Antibody design against ribosomal protein bS6

The starting design is an antibody Fv set against the strands and neighboring loops of small ribosomal subunit protein bS6 from Chloroflexota.

Target: MRVRNYELMYIIDPRAGGDEEYAAITDRVNGFITSAGATIADGEPLAPTGRRKLAYPIRHNSQDLTEGFYVFSQFQAEPQQIRVIERDIKLTESIMRYLLTVNE

Starting design: VH: EVQLVESGGGLVQPGGSLRLSCATSGYVSSFGWTHWMRQAPGKGLEWVAGIFPPRDEKSYADSVKGRFTISVDKSKNTLYLQMNSLRAEDTAVYYCAREVFKRHRGRQLIPDVWGQGTLVTVSS VL: DIQMTQSPSSLSASVGDRVTITCRASQDISKWLNWYQQKPGKAPKLLIYYASTLQSGVPSRFSGSGSGTDYTLTISSLQPEDFATYYCQQGYALPYTFGAGTKVEIK

Predicted starting complex, target first:
């Protein structure tokens, strides 16, 4: 399978801690991407910058949340690498939701 | 670089209908909302509607709910605004605006790119 | 909906003056505040996003500050090309809302 361009959005639980914890979570996700053999595109991965109202409430850990920290990333990967990256994201409790899309 | 071109504006009678189009050229992130904004003559800016295509999420200003429908044709990279039951107060220049990644320092999706607008006049 | 109260509605100043425009949100918007410049017959142009980050290509005489509910746009030394109307916009929640605008006139 060919290398493709992916876009990743994920939302960090606003209760996860302070700015250092949000940065640590972002670094961990970047590590998932690079450890799977994928290449982060066009410079730095995003860090969360502030709480933002969610388009819809998210139920996470038995609470409905209306805010979250959005992080966006772009990377190049093969489809096999995507499965590993998604598994690792799903196992990260502080990430409430994610979306992964392919750019053609 | 992203460019937006609106079309479909014109003169229409109250109660009439009009469909606006916004053609997008250049790269756009899948995660950016695309919006319709408007500005009545001599007045300020007003958000009208937005769409987030990955989950088909749509949102409308209260003033247009039930009358306007936002949609996107991904194969044509074109945003639409179907306007029904038009009223005199809908007279405005309509802009489409696209959220783009700010890839420097704290990348975010910000309504950065706007078209030049298309005028809708609702008058008897 | 989040209401944005922008002041002043208009001002007149001389070239070289320091100009300050304020926006107050009806609730905490966590620095999700953008500033736009609009010249007659043109679409709005992004100047500042996330309260204080300067958009590429915008002169350094423009600056933004603020947090919580209170935000400020400053032009440190007004130039003739800065004649325009300025709008703040909260990007915290839909519906996005704008301030009523500040028209800046050069004497």

Numbering is sequential along each chain. Heavy Phe31 lies across target strand residues including Met9, Phe72 and Leu99, while light Trp32 and Tyr92 meet the target loop around Arg52. All structures and binding changes here are computational predictions, not measurements. Each candidate is compared with the template, the best design so far.

1. What follows from heavy Arg107→Lys / light Ala93→Ser? The modelled interaction gets stronger, and this becomes the template. In CDR-H3, arginine bonded to the backbone of target Asp42; lysine forms a salt bridge with that residue and hydrogen-bonds to target Gln74. Light Ser93 keeps alanine's contact with target Lys53. The charge pairing may help, though neither replacement is isolated.

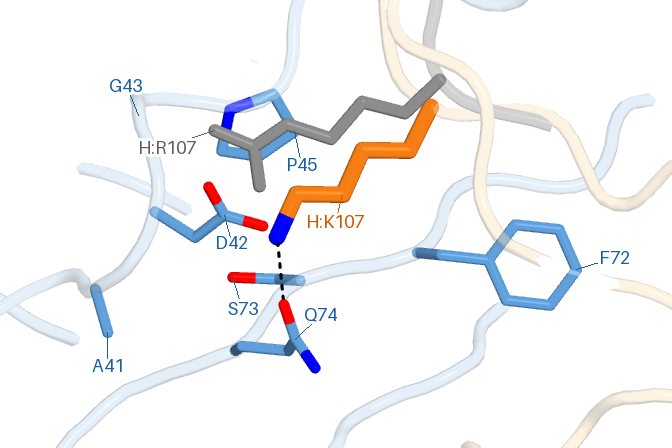
Heavy Arg107→Lys near target Asp42, Phe72 and Gln74, with the old side chain gray, the new one orange and target residues blue. Dashes in these pictures mark polar contacts in a single prediction; the discussion ignores those that don't recur across predictions.

2. How does heavy Phe31→Tyr / light Tyr96→Thr fare? It ranks far lower, with no reliable placement on the target. Heavy Phe31's largely nonpolar patch may not welcome a hydroxyl, and threonine is probably too short to keep light Tyr96's hydrogen bond to target Arg52.

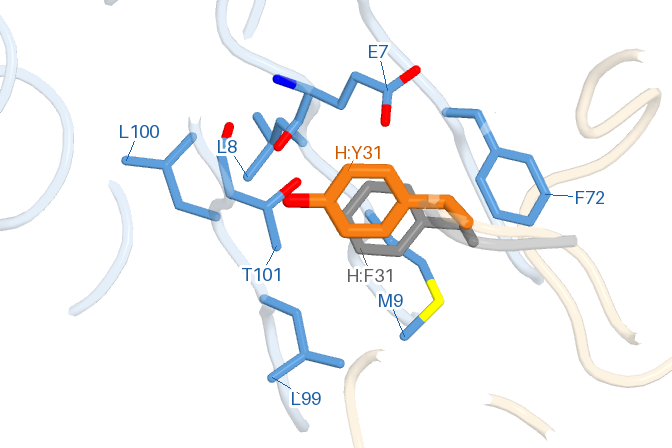
Heavy Phe31→Tyr, laid onto the template's pose, near target Met9, Phe72 and Leu99.

3. What about heavy Arg55→Glu / Arg103→Lys / Lys107→Tyr? The combination is computed to be unfavorable. Heavy Glu55 gains a salt bridge to target Arg97, and heavy Lys103 trades a backbone bond to target Asp42 for a salt bridge. But heavy Tyr107 retains only lysine's contact with target Phe72, and heavy Phe52 leaves target Met9. These losses may outweigh the new pairings.

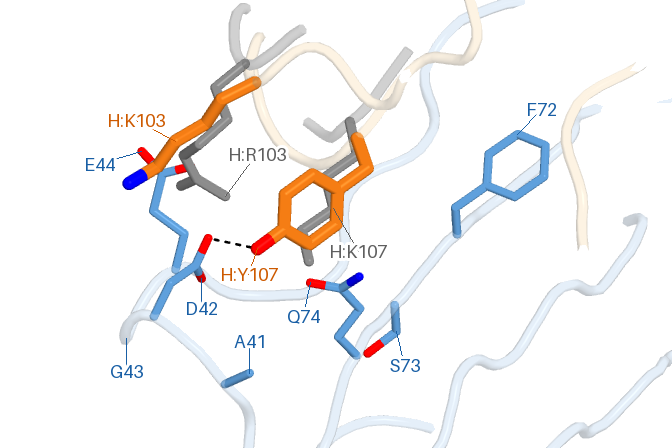
Heavy Lys107→Tyr and Arg103→Lys near target Asp42, Phe72 and Gln74.

4. Where does heavy Phe101→Gln / Gly106→Leu / light Gly91→Glu lead? It is far inferior by the score, and its pose is uncertain. The heavy Phe101 ring that rested on target Phe72 is gone. Heavy Gly106 had no steady contact, and light Gly91 bonded to target Arg52 through its backbone; larger residues could crowd either CDR3 loop.

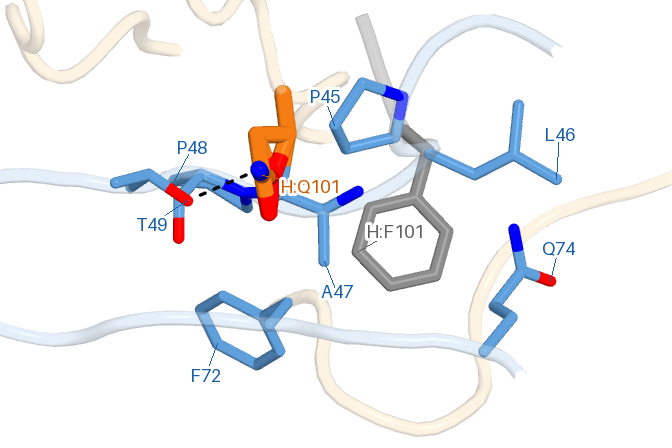
Heavy Phe101→Gln near target Phe72 and Gln74.

5. What happens with heavy Tyr27→Ser / light Ser30→Ile? The pair is predicted to destabilize the complex greatly, leaving no dependable pose. Heavy Tyr27 hydrogen-bonded to target Glu7, Gln74 and Asn103, a reach serine lacks. Light Ser30 only grazed target Arg51, but branched isoleucine could fit poorly there.

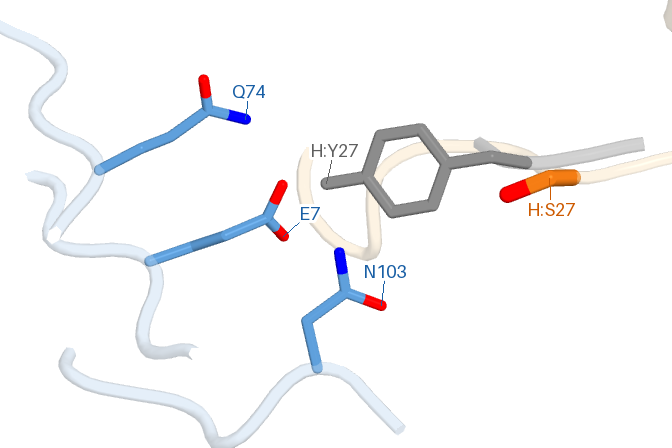
Heavy Tyr27→Ser near target Glu7, Gln74 and Asn103.

6. And heavy Arg55→Gln / Pro111→Ser / light Ser30→Ala? This candidate ranks higher and becomes the template. Heavy Gln55 still lies against target Leu99, light Ala30 settles onto target Arg51, and heavy position 111 remains without steady contact. Heavy Glu99 gains a salt bridge to target Arg52, although heavy Tyr27 and Ser30 lose hydrogen bonds. Removing positive charge near target Arg97 may also contribute.

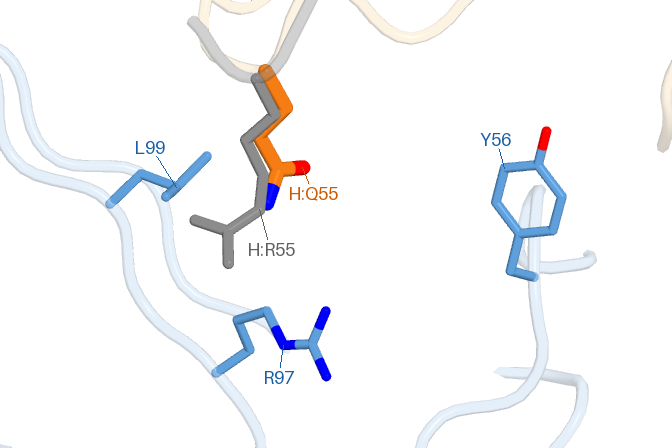
Heavy Arg55→Gln near target Tyr56, Arg97 and Leu99.

7. What does heavy Ser30→Pro / Arg105→Asn do? The modelled interaction gets weaker. In CDR-H1, proline rests against target Glu7, which serine only brushed, while heavy position 105 makes no steady contact either way. The contacts do not explain the decline.

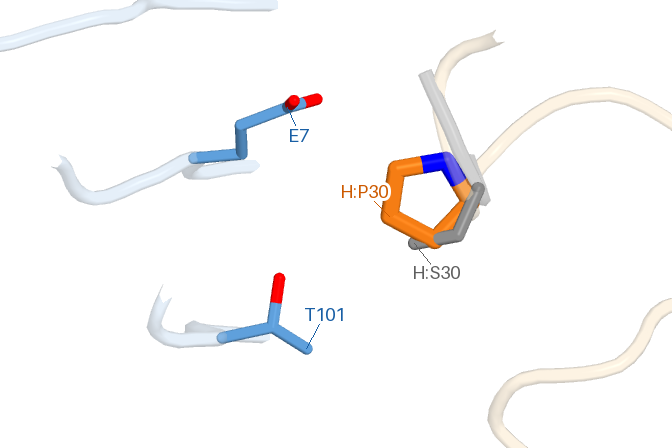
Heavy Ser30→Pro near target Glu7 and Thr101.

8. What if the pair is heavy Ser30→Pro / Lys102→Glu? It is computed to be highly unfavorable. Proline, like serine, skims target Glu7 and Thr101, and heavy position 102 still lacks a steady partner. Elsewhere, heavy Tyr27 loses its bond to target Gln74, and heavy Gln108 its backbone bond to target Thr49. Since proline is shared with the previous candidate, this charge reversal seems costlier than heavy Arg105→Asn.

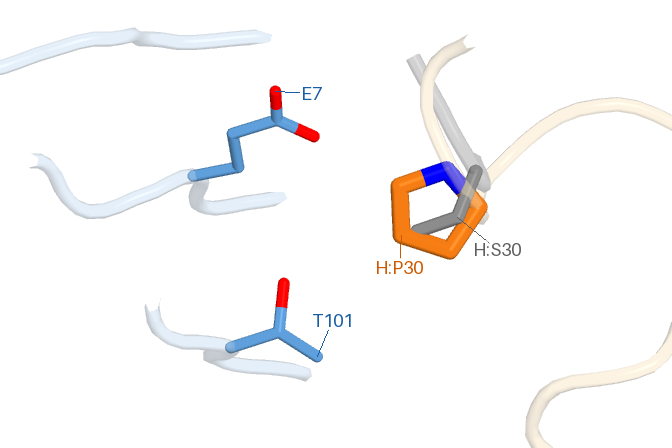
Heavy Ser30→Pro beside target Glu7 and Thr101.

9. How does heavy Phe52→Tyr / light Trp32→Tyr compare? It ranks far lower, and no trustworthy pose emerges. Heavy Phe52 lay against target Met9 and Leu99, where a hydroxyl may be poorly satisfied. Light Trp32 covered target Thr49 and Arg52 while bonding to the loop's backbone, an arrangement tyrosine may not reproduce.

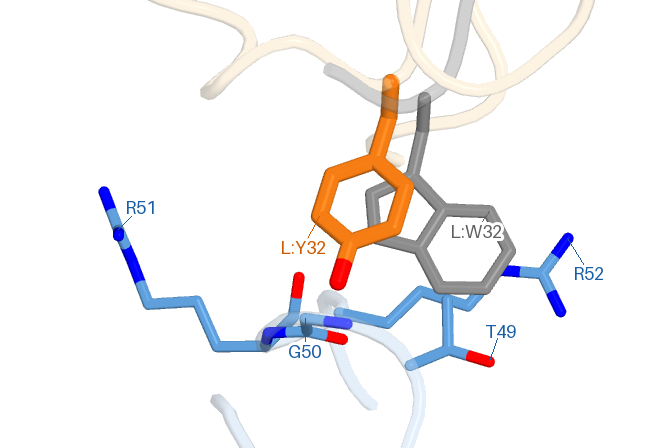
Light Trp32→Tyr, laid onto the template's pose, near target Thr49, Gly50, Arg51 and Arg52.

10. What comes of heavy Leu109→Met / light Tyr50→Thr / Tyr92→Glu? Large destabilization of the complex is predicted. Heavy Met109 touches target Thr49 more fully, but light Thr50 loses tyrosine's bond to the backbone of target Gly50. Light Glu92 keeps the backbone bond to target Lys53, yet replaces a hydrogen bond to target Glu67 with likely repulsion.

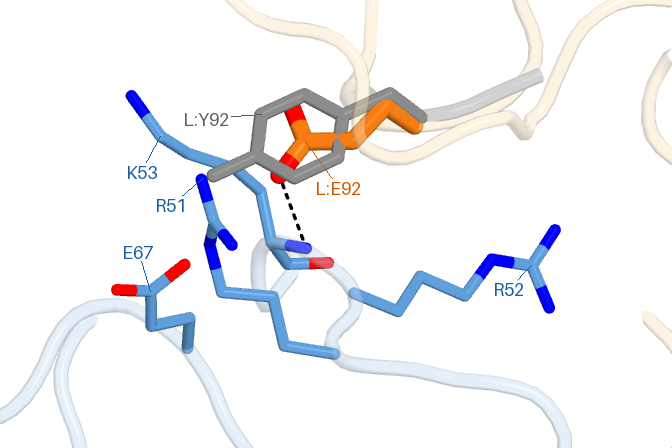
Light Tyr92→Glu near target Arg52, Lys53 and Glu67.

11. What is the effect of heavy Phe31→Ile / light Tyr92→Gln? The modelled interaction gets much weaker. Isoleucine still meets target Glu7, Met9 and Leu99 but misses Leu8, Phe72 and Thr101. Glutamine stays against target Arg52 and Lys53 but loses Glu67. Both sites seem to suit a broad ring, though their effects cannot be separated.

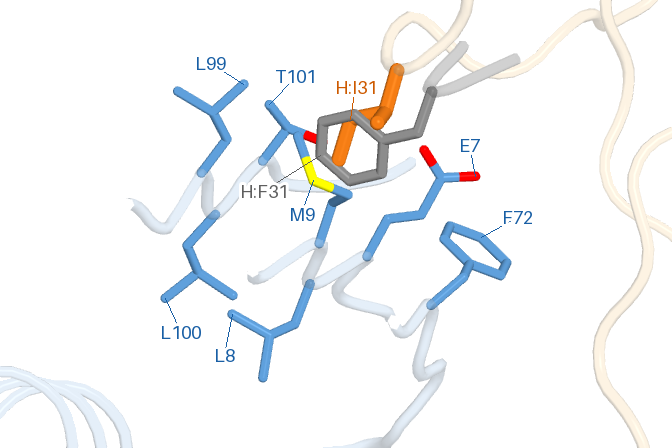
Heavy Phe31→Ile near target Met9, Phe72, Leu99 and Thr101.

12. Where does heavy Ser29→Tyr / Phe101→Gly stand? It is far inferior by the score. Tyrosine gives up serine's hydrogen bond to target Glu7 but bonds to the backbone of target Leu8 and Ser73. Glycine abandons target Phe72, and heavy Gln108 loses backbone bonds to target Ala47 and Thr49, suggesting that CDR-H3 is less well seated.

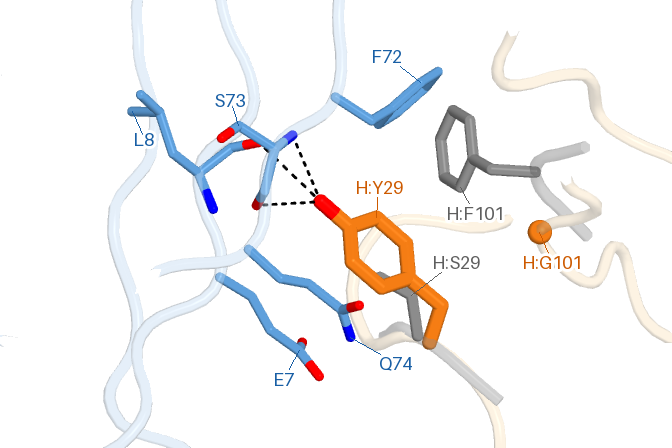
Heavy Ser29→Tyr and Phe101→Gly near target Glu7, Phe72 and Gln74.

13. What about heavy Val100→Ile / Lys107→Arg? The pair is computed to be favorable and becomes the template. By now heavy Lys107 only grazes target Leu46 through Pro48, and the restored arginine hydrogen-bonds to the Pro48 backbone. Heavy Ile100, like valine, has no steady contact, but might support the loop. Set beside the first candidate, this suggests that the preference at heavy 107 could depend on its surroundings.

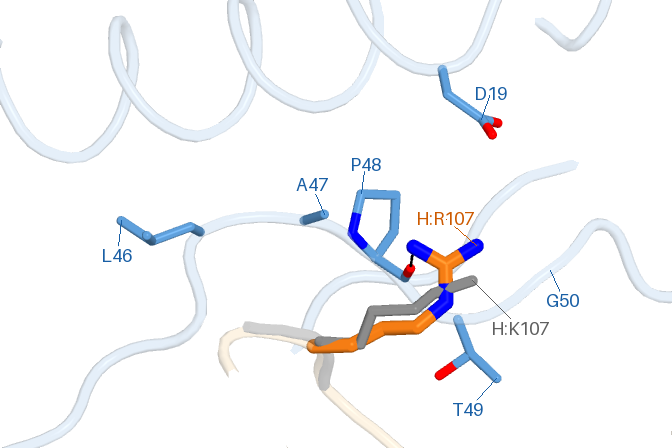
Heavy Lys107→Arg near target Leu46, Ala47 and Pro48.

14. How does heavy Ser29→Leu / Pro54→Leu turn out? It ranks far lower and cannot be placed with confidence. Leucine cannot supply serine's side-chain hydrogen bond to target Glu7. Heavy Pro54 scarcely met target Leu99, but may have held CDR-H2 in shape.

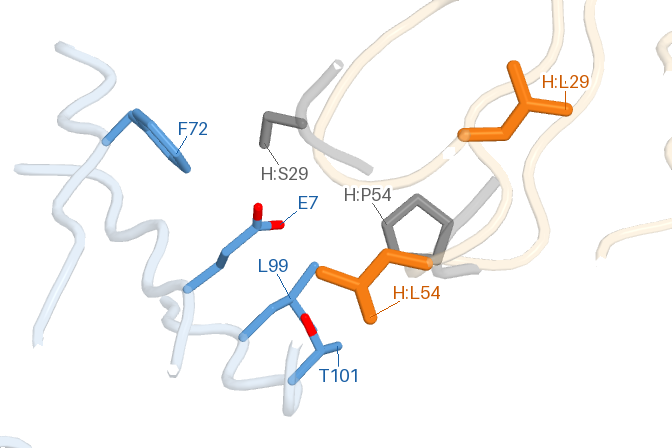
Heavy Ser29→Leu and Pro54→Leu, laid onto the template's pose, near target Glu7 and Leu99.

15. What follows from heavy Glu57→Trp / light Ala30→Glu / Tyr92→Glu? The modelled interaction gets far weaker. Tryptophan keeps the contact with target Tyr56. Light Glu30 forms a salt bridge with target Arg51, but light Asp28 loses its own, so little is probably gained. Light Glu92 gives up tyrosine's packing and again sits near the like charge of target Glu67.

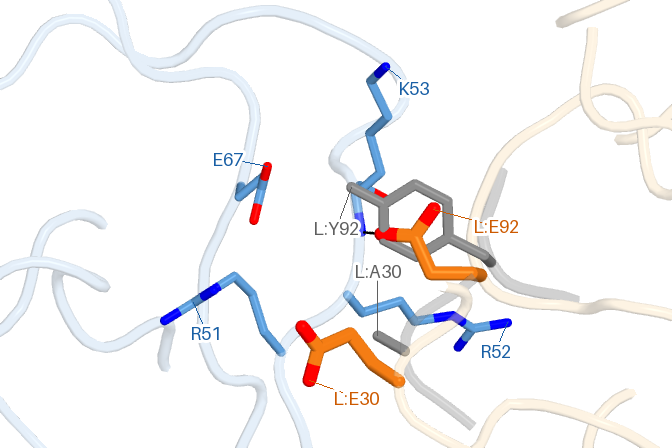
Light Tyr92→Glu and Ala30→Glu near target Arg51, Lys53 and Glu67.

Candidate 13 is the best overall, ranking far higher than the start, with a confidently predicted interface. It carries heavy Arg55→Gln / Val100→Ile / Pro111→Ser and light Ser30→Ala / Ala93→Ser.

Final design: VH: EVQLVESGGGLVQPGGSLRLSCATSGYVSSFGWTHWMRQAPGKGLEWVAGIFPPQDEKSYADSVKGRFTISVDKSKNTLYLQMNSLRAEDTAVYYCAREIFKRHRGRQLISDVWGQGTLVTVSS VL: DIQMTQSPSSLSASVGDRVTITCRASQDIAKWLNWYQQKPGKAPKLLIYYASTLQSGVPSRFSGSGSGTDYTLTISSLQPEDFATYYCQQGYSLPYTFGAGTKVEIK

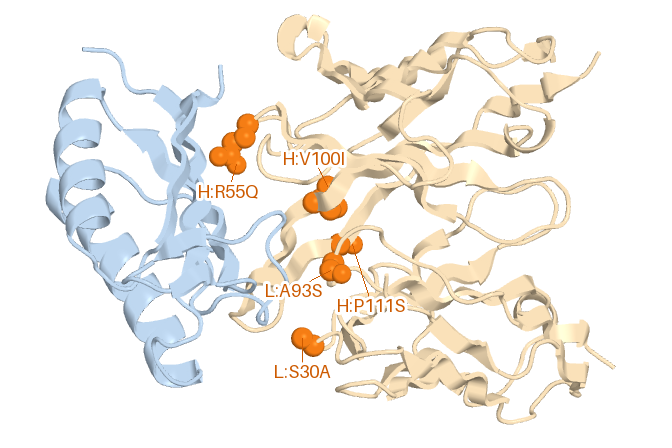
The final complex, with the target pale blue, the binder pale orange and side chains that differ from the start as orange spheres.

What does this target want? Replacements came in groups, so each preference is an inference. On the target's strands, the predictions favor phenylalanine at heavy 31, 52 and 101 over the Met9, Phe72 and Leu99 surface, with heavy Tyr27 and Ser29 hydrogen-bonding to target Glu7. Along the target's loop, they favor backbone bonds from heavy Gly106, Arg107 and Gln108, aromatics at light 32, 50, 92 and 96, and acids at heavy 99 and light 28 facing target Arg52 and Arg51. They disfavor shrinking those rings, adding hydroxyls to the phenylalanines, and placing an acid beside target Glu67, and they give little reward for a new salt bridge that comes at the expense of established contacts.